# Substitutions in a minibinder against a Variovorax DUF3168 domain-containing protein

Target, the DUF3168 domain-containing protein from Variovorax: MFLLEINLVERLRECLPAWEVMGWSTGKGNRDAAALVSVMFAAGALADVKEGAVGLAPGWSVLLSVKRGPAAAALLDTAISKVIEQLHNWVPGEAGGRKWGALKLARFAPPEFADGGLIGIELLFSTTGRYFGQE

Starting binder: SNINLYDIPNNYEVRRYMNYFLQYGLLMKKDFSDEEFEEKLEKTKEFIKEKLKDIISEEKLDKYFDKLVKFIFSQ

Folding the sequences together gives this model.
């Protein structure tokens, strides 16, 4: 499931080429960026439990952050629209030798920054993948 | 420099606030002197410690904050 982060980061770089995109597993940032997207494994759920198999539904946080300023709201609104357009119902394909279902936007919330120097939104996307146990 | 941020516990609320801390640090650091920004980060740590007081100890949070601060200032 964690290798799915690579597919998400690549997709987000394609749809937001002017944004710095950072996956939590790589930990790379750009000190000159004015707008940042972070991709993080947030939480997981059981999607389906059967005798010899389980469906896991990992939640992926996509956090969009921009510096407050005259253009910040428009920049953020444009990015929100693009991320939802490109990720909701997007099938990421294989990651870690496992097929993953279409992403679904499951939740959104404002981030809690310490001061008003940043504004942003956290978008939580869920998908499903099948794991096999003992029969 | 690279950091493995998944060393932070698999608790969604802890990870959320660490992610908020990290994004604040990476985007806002260049707007302040190092001394001014270190003070802002200390206030942010206190804010997060209060939010997570029933979930994780301050001692464990300080270990994660130390890793994140080193990463922020290395960028």

All structures and binding effects here were computed, and none was measured.

## N2P, K30P and F71Y

Carrying N2P, K30P and F71Y, the binder was predicted to attach about as firmly as the starting design, which remained the current lead. Both loop prolines made little or no target contact, and K30P removed a hydrogen bond to the backbone of target A33. In helix 3, Y71 traded packing against target G27 and K28 for hydrogen bonds to the G27 and G29 backbones.

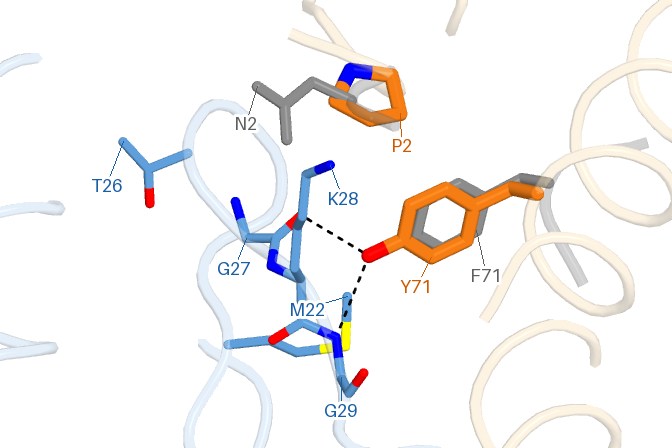
F71Y and N2P (old side chains gray, new ones orange) with target M22, T26, G27, K28 and G29 (blue). The close-ups each come from a single predicted structure, whose polar contacts are dashed; the text counts only contacts that most of the models share.

## M18F

For the M18F mutant, predicted affinity held steady, so it was not adopted. Both methionine and phenylalanine at this helix 1 position rested against target W24, and the aromatic ring apparently offered no advantage.

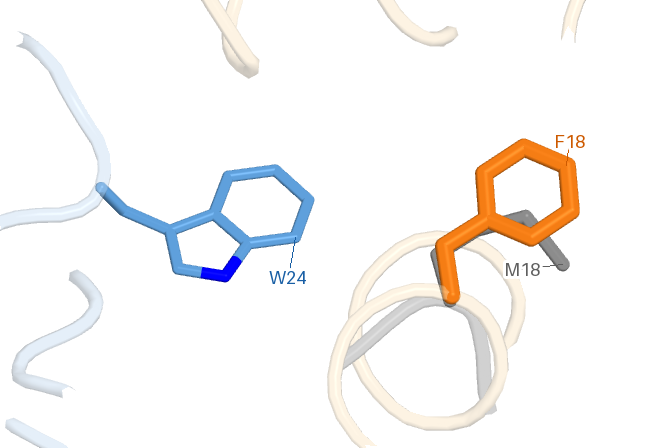
M18F beside target W24.

## K29Y

The K29Y mutant brought no predicted gain or loss and was left behind. Tyrosine replaced a helix 1 lysine close to the similarly charged target R31, then packed against and hydrogen-bonded to that arginine. Binder Q23 lost its hydrogen bond to target S65, possibly offsetting the benefit.

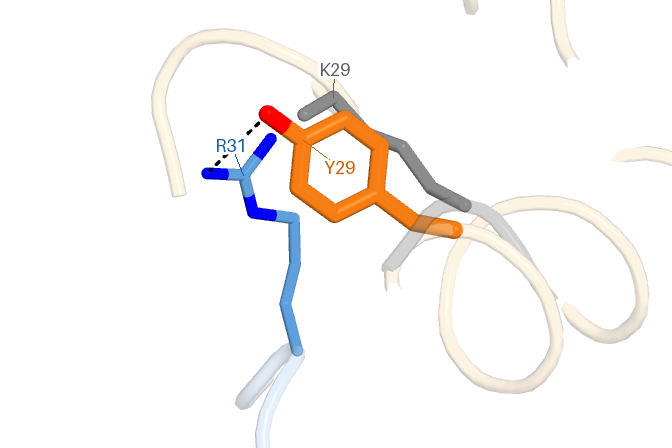
K29Y beside target R31.

## R15M

When it came to R15M, modelled binding got worse. In helix 1, methionine kept the packing on target M40 and reached W24, but could not replace arginine's hydrogen bond to the F41 backbone. Binder Y6 also lost its bonds to target E5 and F41, suggesting that arginine supported a small polar network.

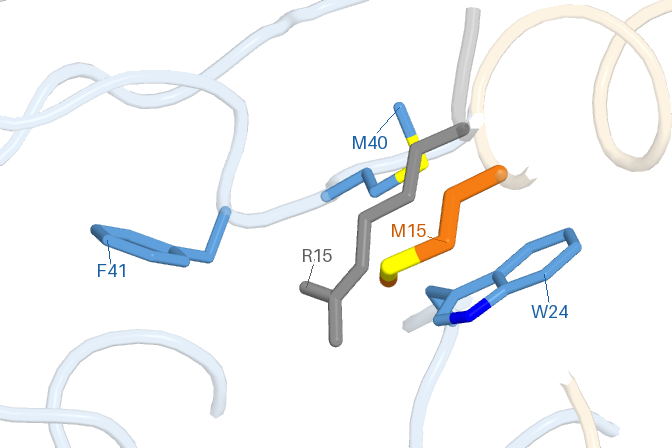
R15M with target W24, M40 and F41.

## Q23H

With Q23H, the binder was expected to attach more firmly, and it became the current lead. This helix 1 glutamine had lain against target strand residues L36, S38 and L63, hydrogen-bonding to S65 and the L63 backbone. Histidine extended the packing to target V37, S65 and F113 and bonded to both serines. A flat ring with polar nitrogens plausibly suited this mixture of hydrocarbon and hydroxyl groups.

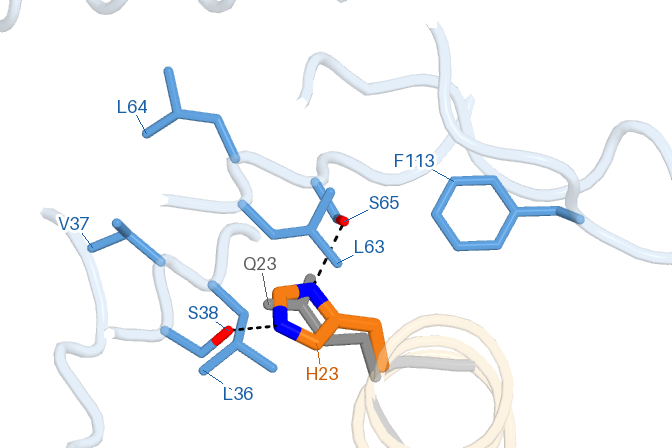
Q23H among target L36, V37, S38, L63, S65 and F113.

## Y12V

Computed affinity held steady for Y12V, leaving the Q23H lead in place. Valine preserved this helix 1 position's contact with target A42, which seemingly did not require a large ring.

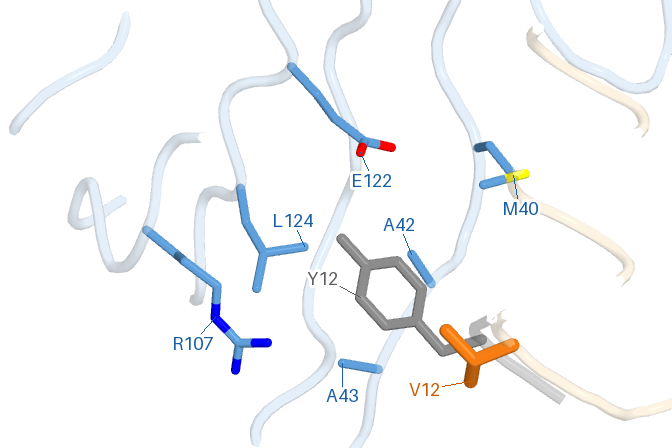
Y12V with target M40, A42 and E122.

## Y17D

The Y17D mutant was a draw in predicted binding and was not kept. The helix 1 tyrosine had packed against and hydrogen-bonded to target E112, whereas aspartate found no lasting partner. Binder R16 and Y20 also lost their polar links to target E122, so these contacts appeared dispensable here.

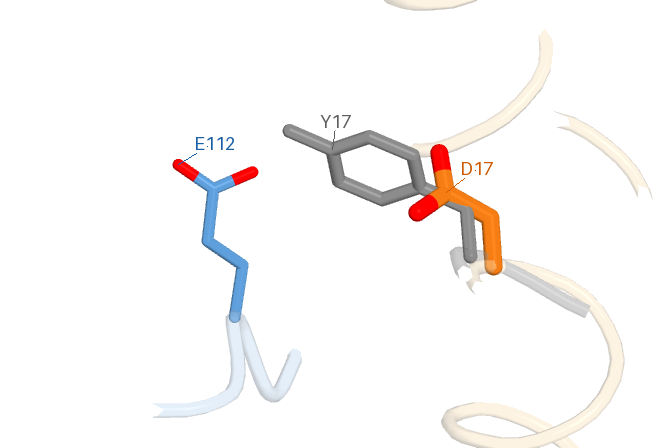
Y17D with target E112.

## H23E

As for H23E, predicted binding got far worse. Glutamate still hydrogen-bonded to target S38 and S65, but no longer packed against them or V37. Placing a negative charge among target L36, L63 and F113 probably cost more in lost hydration than those bonds repaid.

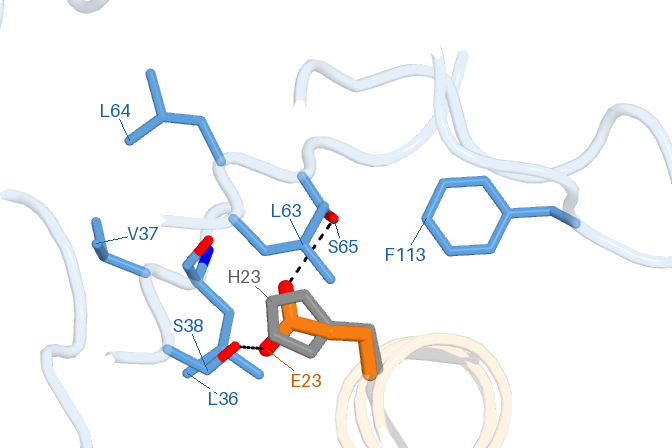
H23E among target L36, V37, S38, L63, S65 and F113.

## K30D

Carrying K30D, the binder was modelled as attaching more firmly, and the substitution joined Q23H in the current lead. The loop lysine had formed a salt bridge with target D32, while aspartate made no persistent contact. Binder L26 and Q75 picked up packing against target K28, but the contacts did not clearly explain the gain.

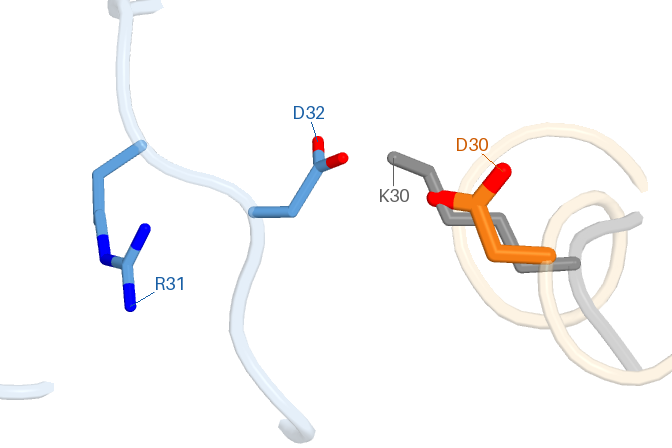
K30D with target R31 and D32.

## F71Y

For F71Y alone, predicted affinity stayed level and the lead was unchanged. Phenylalanine had rested on target M22, while tyrosine only grazed M22, G27 and K28. Close packing from this helix 3 position seemed unnecessary.

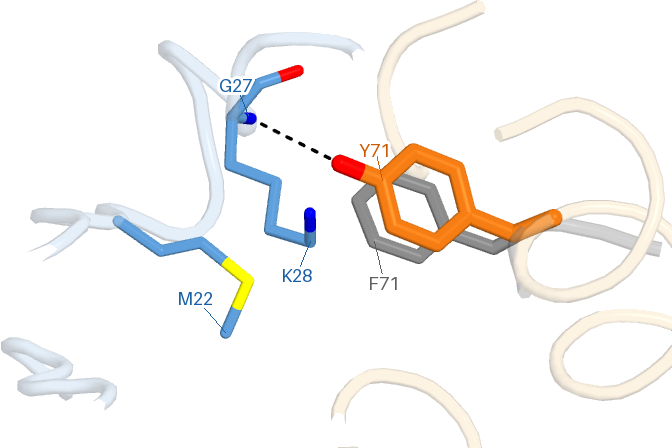
F71Y with target M22, G27 and K28.

## Y6F, R16Y and Q75W

The Y6F, R16Y and Q75W mutant was one to drop, with far weaker predicted binding. Loop residue Y6 had nestled against target F2, W24, S25 and F41, hydrogen-bonding to E5 and the F41 backbone. Phenylalanine, lacking the hydroxyl, kept only the F2 contact.

In helix 1, Y16 exchanged a salt bridge to target E122 for packing on P111 and E122 and a bond to the E112 backbone. The binder's terminal W75 spread beyond target K28 onto E20, M22, G29 and N30. Losing the Y6 network was a plausible cause, but no mutant isolated it.

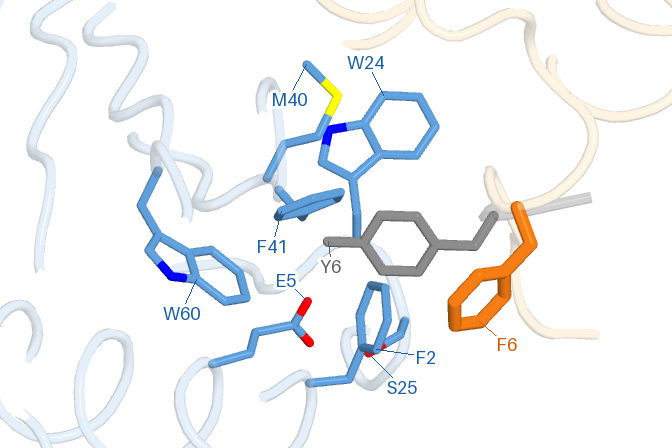
Y6F with target F2, E5, W24, S25 and F41.

## L27R

When it came to L27R, computed binding weakened. This helix 1 leucine had fitted against target A35, L36, S65 and L118. Arginine retained most of that and added hydrogen bonds to the target's A33 and A34 backbones. However, it brought positive charge into a largely nonpolar patch near target K67, which likely outweighed them.

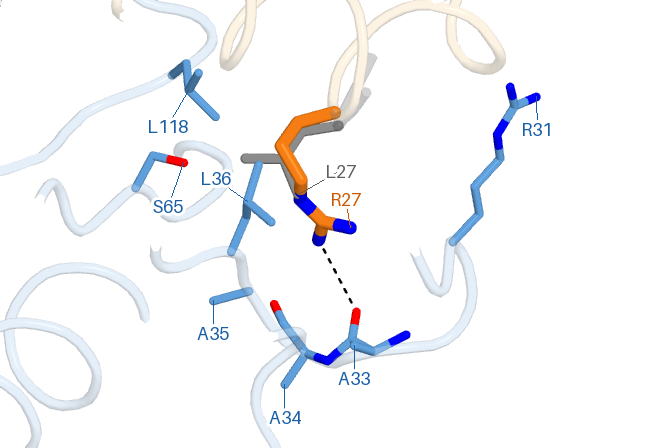
L27R with target A33, A34, A35, L36, S65 and L118.

## N2S

With N2S, the binder was predicted to hold on about equally well, so asparagine stayed. Neither side chain engaged the target consistently from this N-terminal loop.

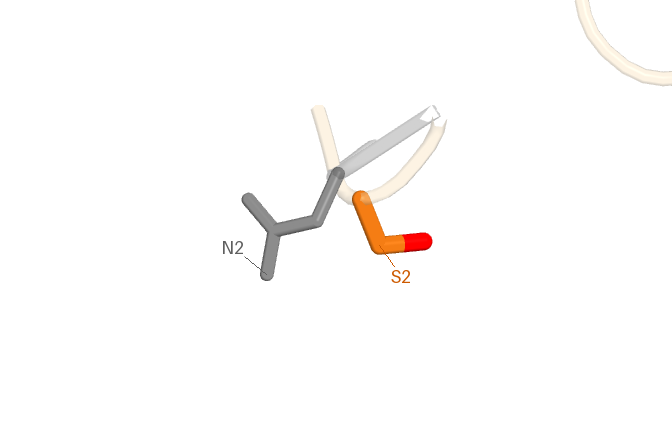
N2S, with no target residue close enough to draw.

## Y20H

For the Y20H mutant, modelled affinity held steady and the lead kept tyrosine. In helix 1, histidine preserved packing against target P111, E112 and F113, lost L63, and hydrogen-bonded to the E112 backbone instead of E122. A smaller polar ring apparently sufficed.

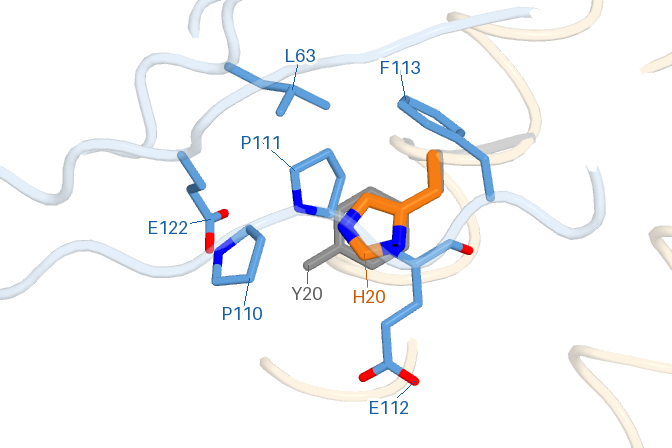
Y20H with target L63, P111, E112, F113 and E122.

## P9S, T44I and F71Y

The P9S, T44I and F71Y mutant was a keeper: predicted binding improved, and all three entered the current lead. Loop position 9 had no stable target contact before or after, and Y71 again loosened the contact with target M22. In helix 2, threonine had touched target A114, while the larger, nonpolar isoleucine also covered D115.

Binder K40 gained a salt bridge to target D115, and binder M28 gained packing on target K67. Since F71Y alone had been neutral, T44I was a tempting explanation, but its effect was never separated from the others.

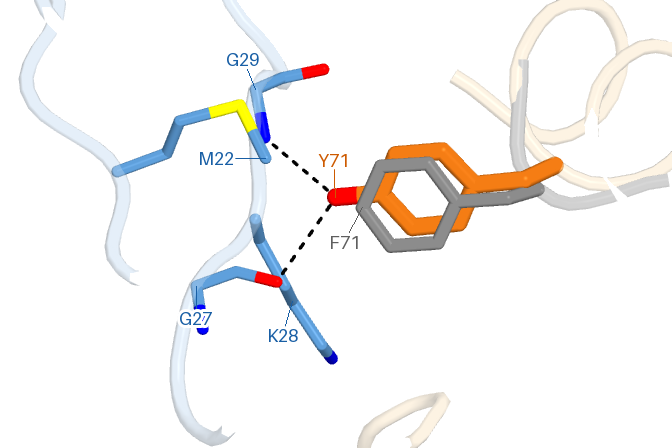
F71Y with target M22, G27, K28 and G29.

## L5F, M18W and Y20I

As for L5F, M18W and Y20I together, expected binding got worse. Binder F5 and W18 both lay against target W24, but loop position 5 lost its backbone-to-backbone hydrogen bond there. Binder I20 kept target P111 and F113 while giving up L63, E112 and the bond to E122. Either loss, or crowding around the target tryptophan, could have contributed.

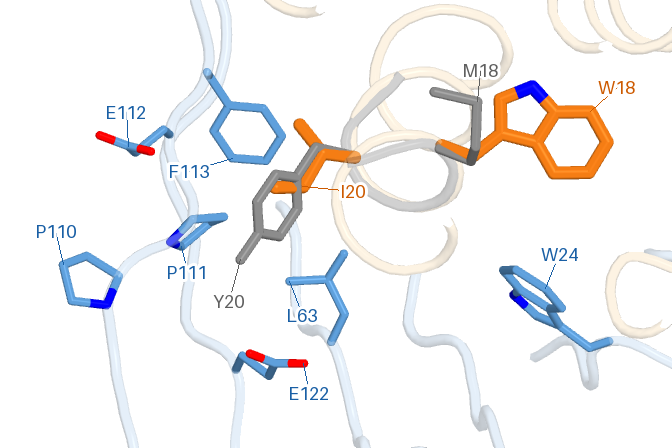
Y20I and M18W with target W24, L63, P111, E112, F113 and E122.

## N19L

Carrying N19L, the binder was predicted to attach far less firmly. This helix 1 asparagine had hydrogen-bonded to target W24 and S38 while packing against W24, M40 and L63. Leucine, similar in size but nonpolar, still found packing but made neither bond. The binder shifted and its Y6 left target F41, suggesting that the amide had helped fix the alignment.

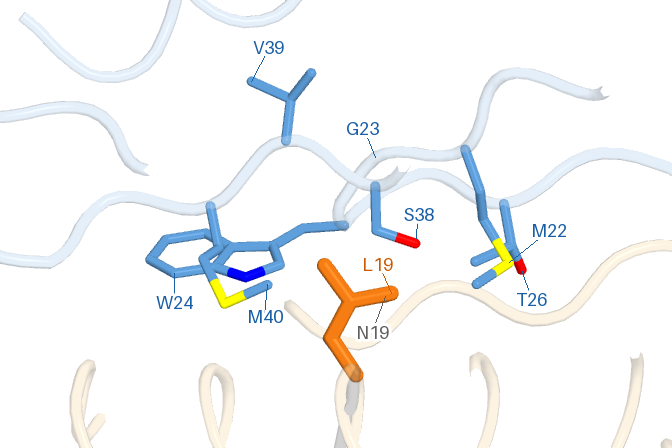
N19L, with the old binder laid onto the new pose, near target M22, W24, S38 and M40.

## H23Q

For the H23Q reversion, computed affinity declined, so histidine stayed. Glutamine still touched target L36, S38 and L63, but lost both serine hydrogen bonds and the packing on V37 and S65. Histidine's advantage thus persisted alongside the later substitutions.

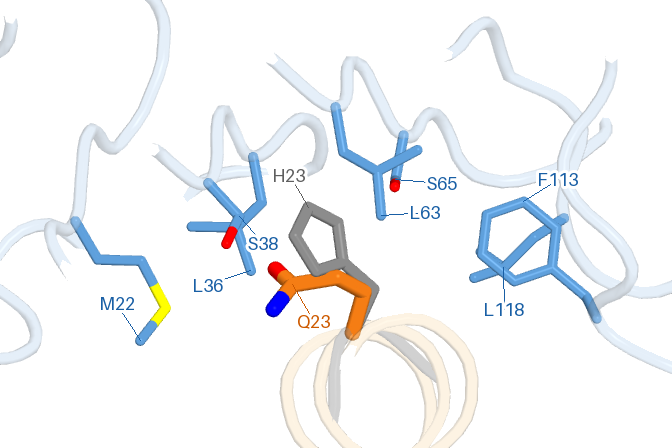
H23Q with target L36, S38, L63 and S65.

## What the predictions favored

The best design carried P9S, Q23H, K30D, T44I and F71Y. It was predicted to bind far better than the start, with a confidently modelled interface.

Final binder: SNINLYDISNNYEVRRYMNYFLHYGLLMKDDFSDEEFEEKLEKIKEFIKEKLKDIISEEKLDKYFDKLVKYIFSQ

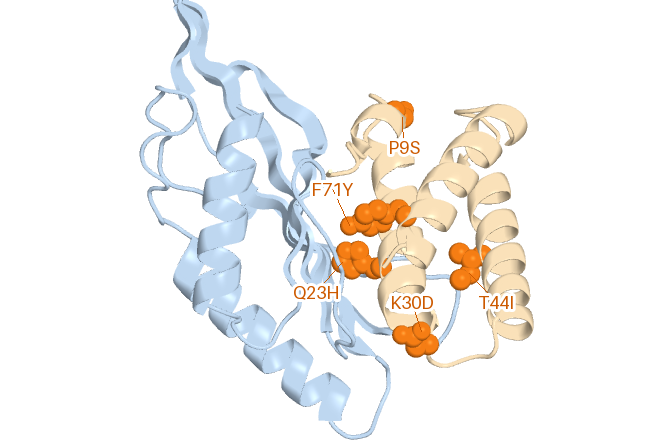
The final complex, with the target pale blue, the binder pale orange and the substituted side chains as orange spheres.

The predictions favored a binder that laid helix 1 across the target's strands with well-placed, uncharged polar groups. The clearest preferences were histidine at 23, bonding to target S38 and S65, and asparagine at 19, bonding to target W24 and S38. Arginine was preferred at 15, reaching the target F41 backbone, and leucine at 27, against target L36 and L118.

Mutants with several substitutions gave weaker support for tyrosine at 6 and isoleucine at 44. Position 20 accepted either of two hydrogen-bonding rings, and aspartate outdid lysine at 30 for unclear reasons. Binder positions 2, 12, 17, 18, 29 and 71 tolerated the single substitutions tried.

The models disfavored glutamate at 23, arginine at 27 and nonpolar replacements at 15 or 19. Extra contacts alone did not reliably help, and matching each side chain's polarity to its patch of the target appeared to matter more.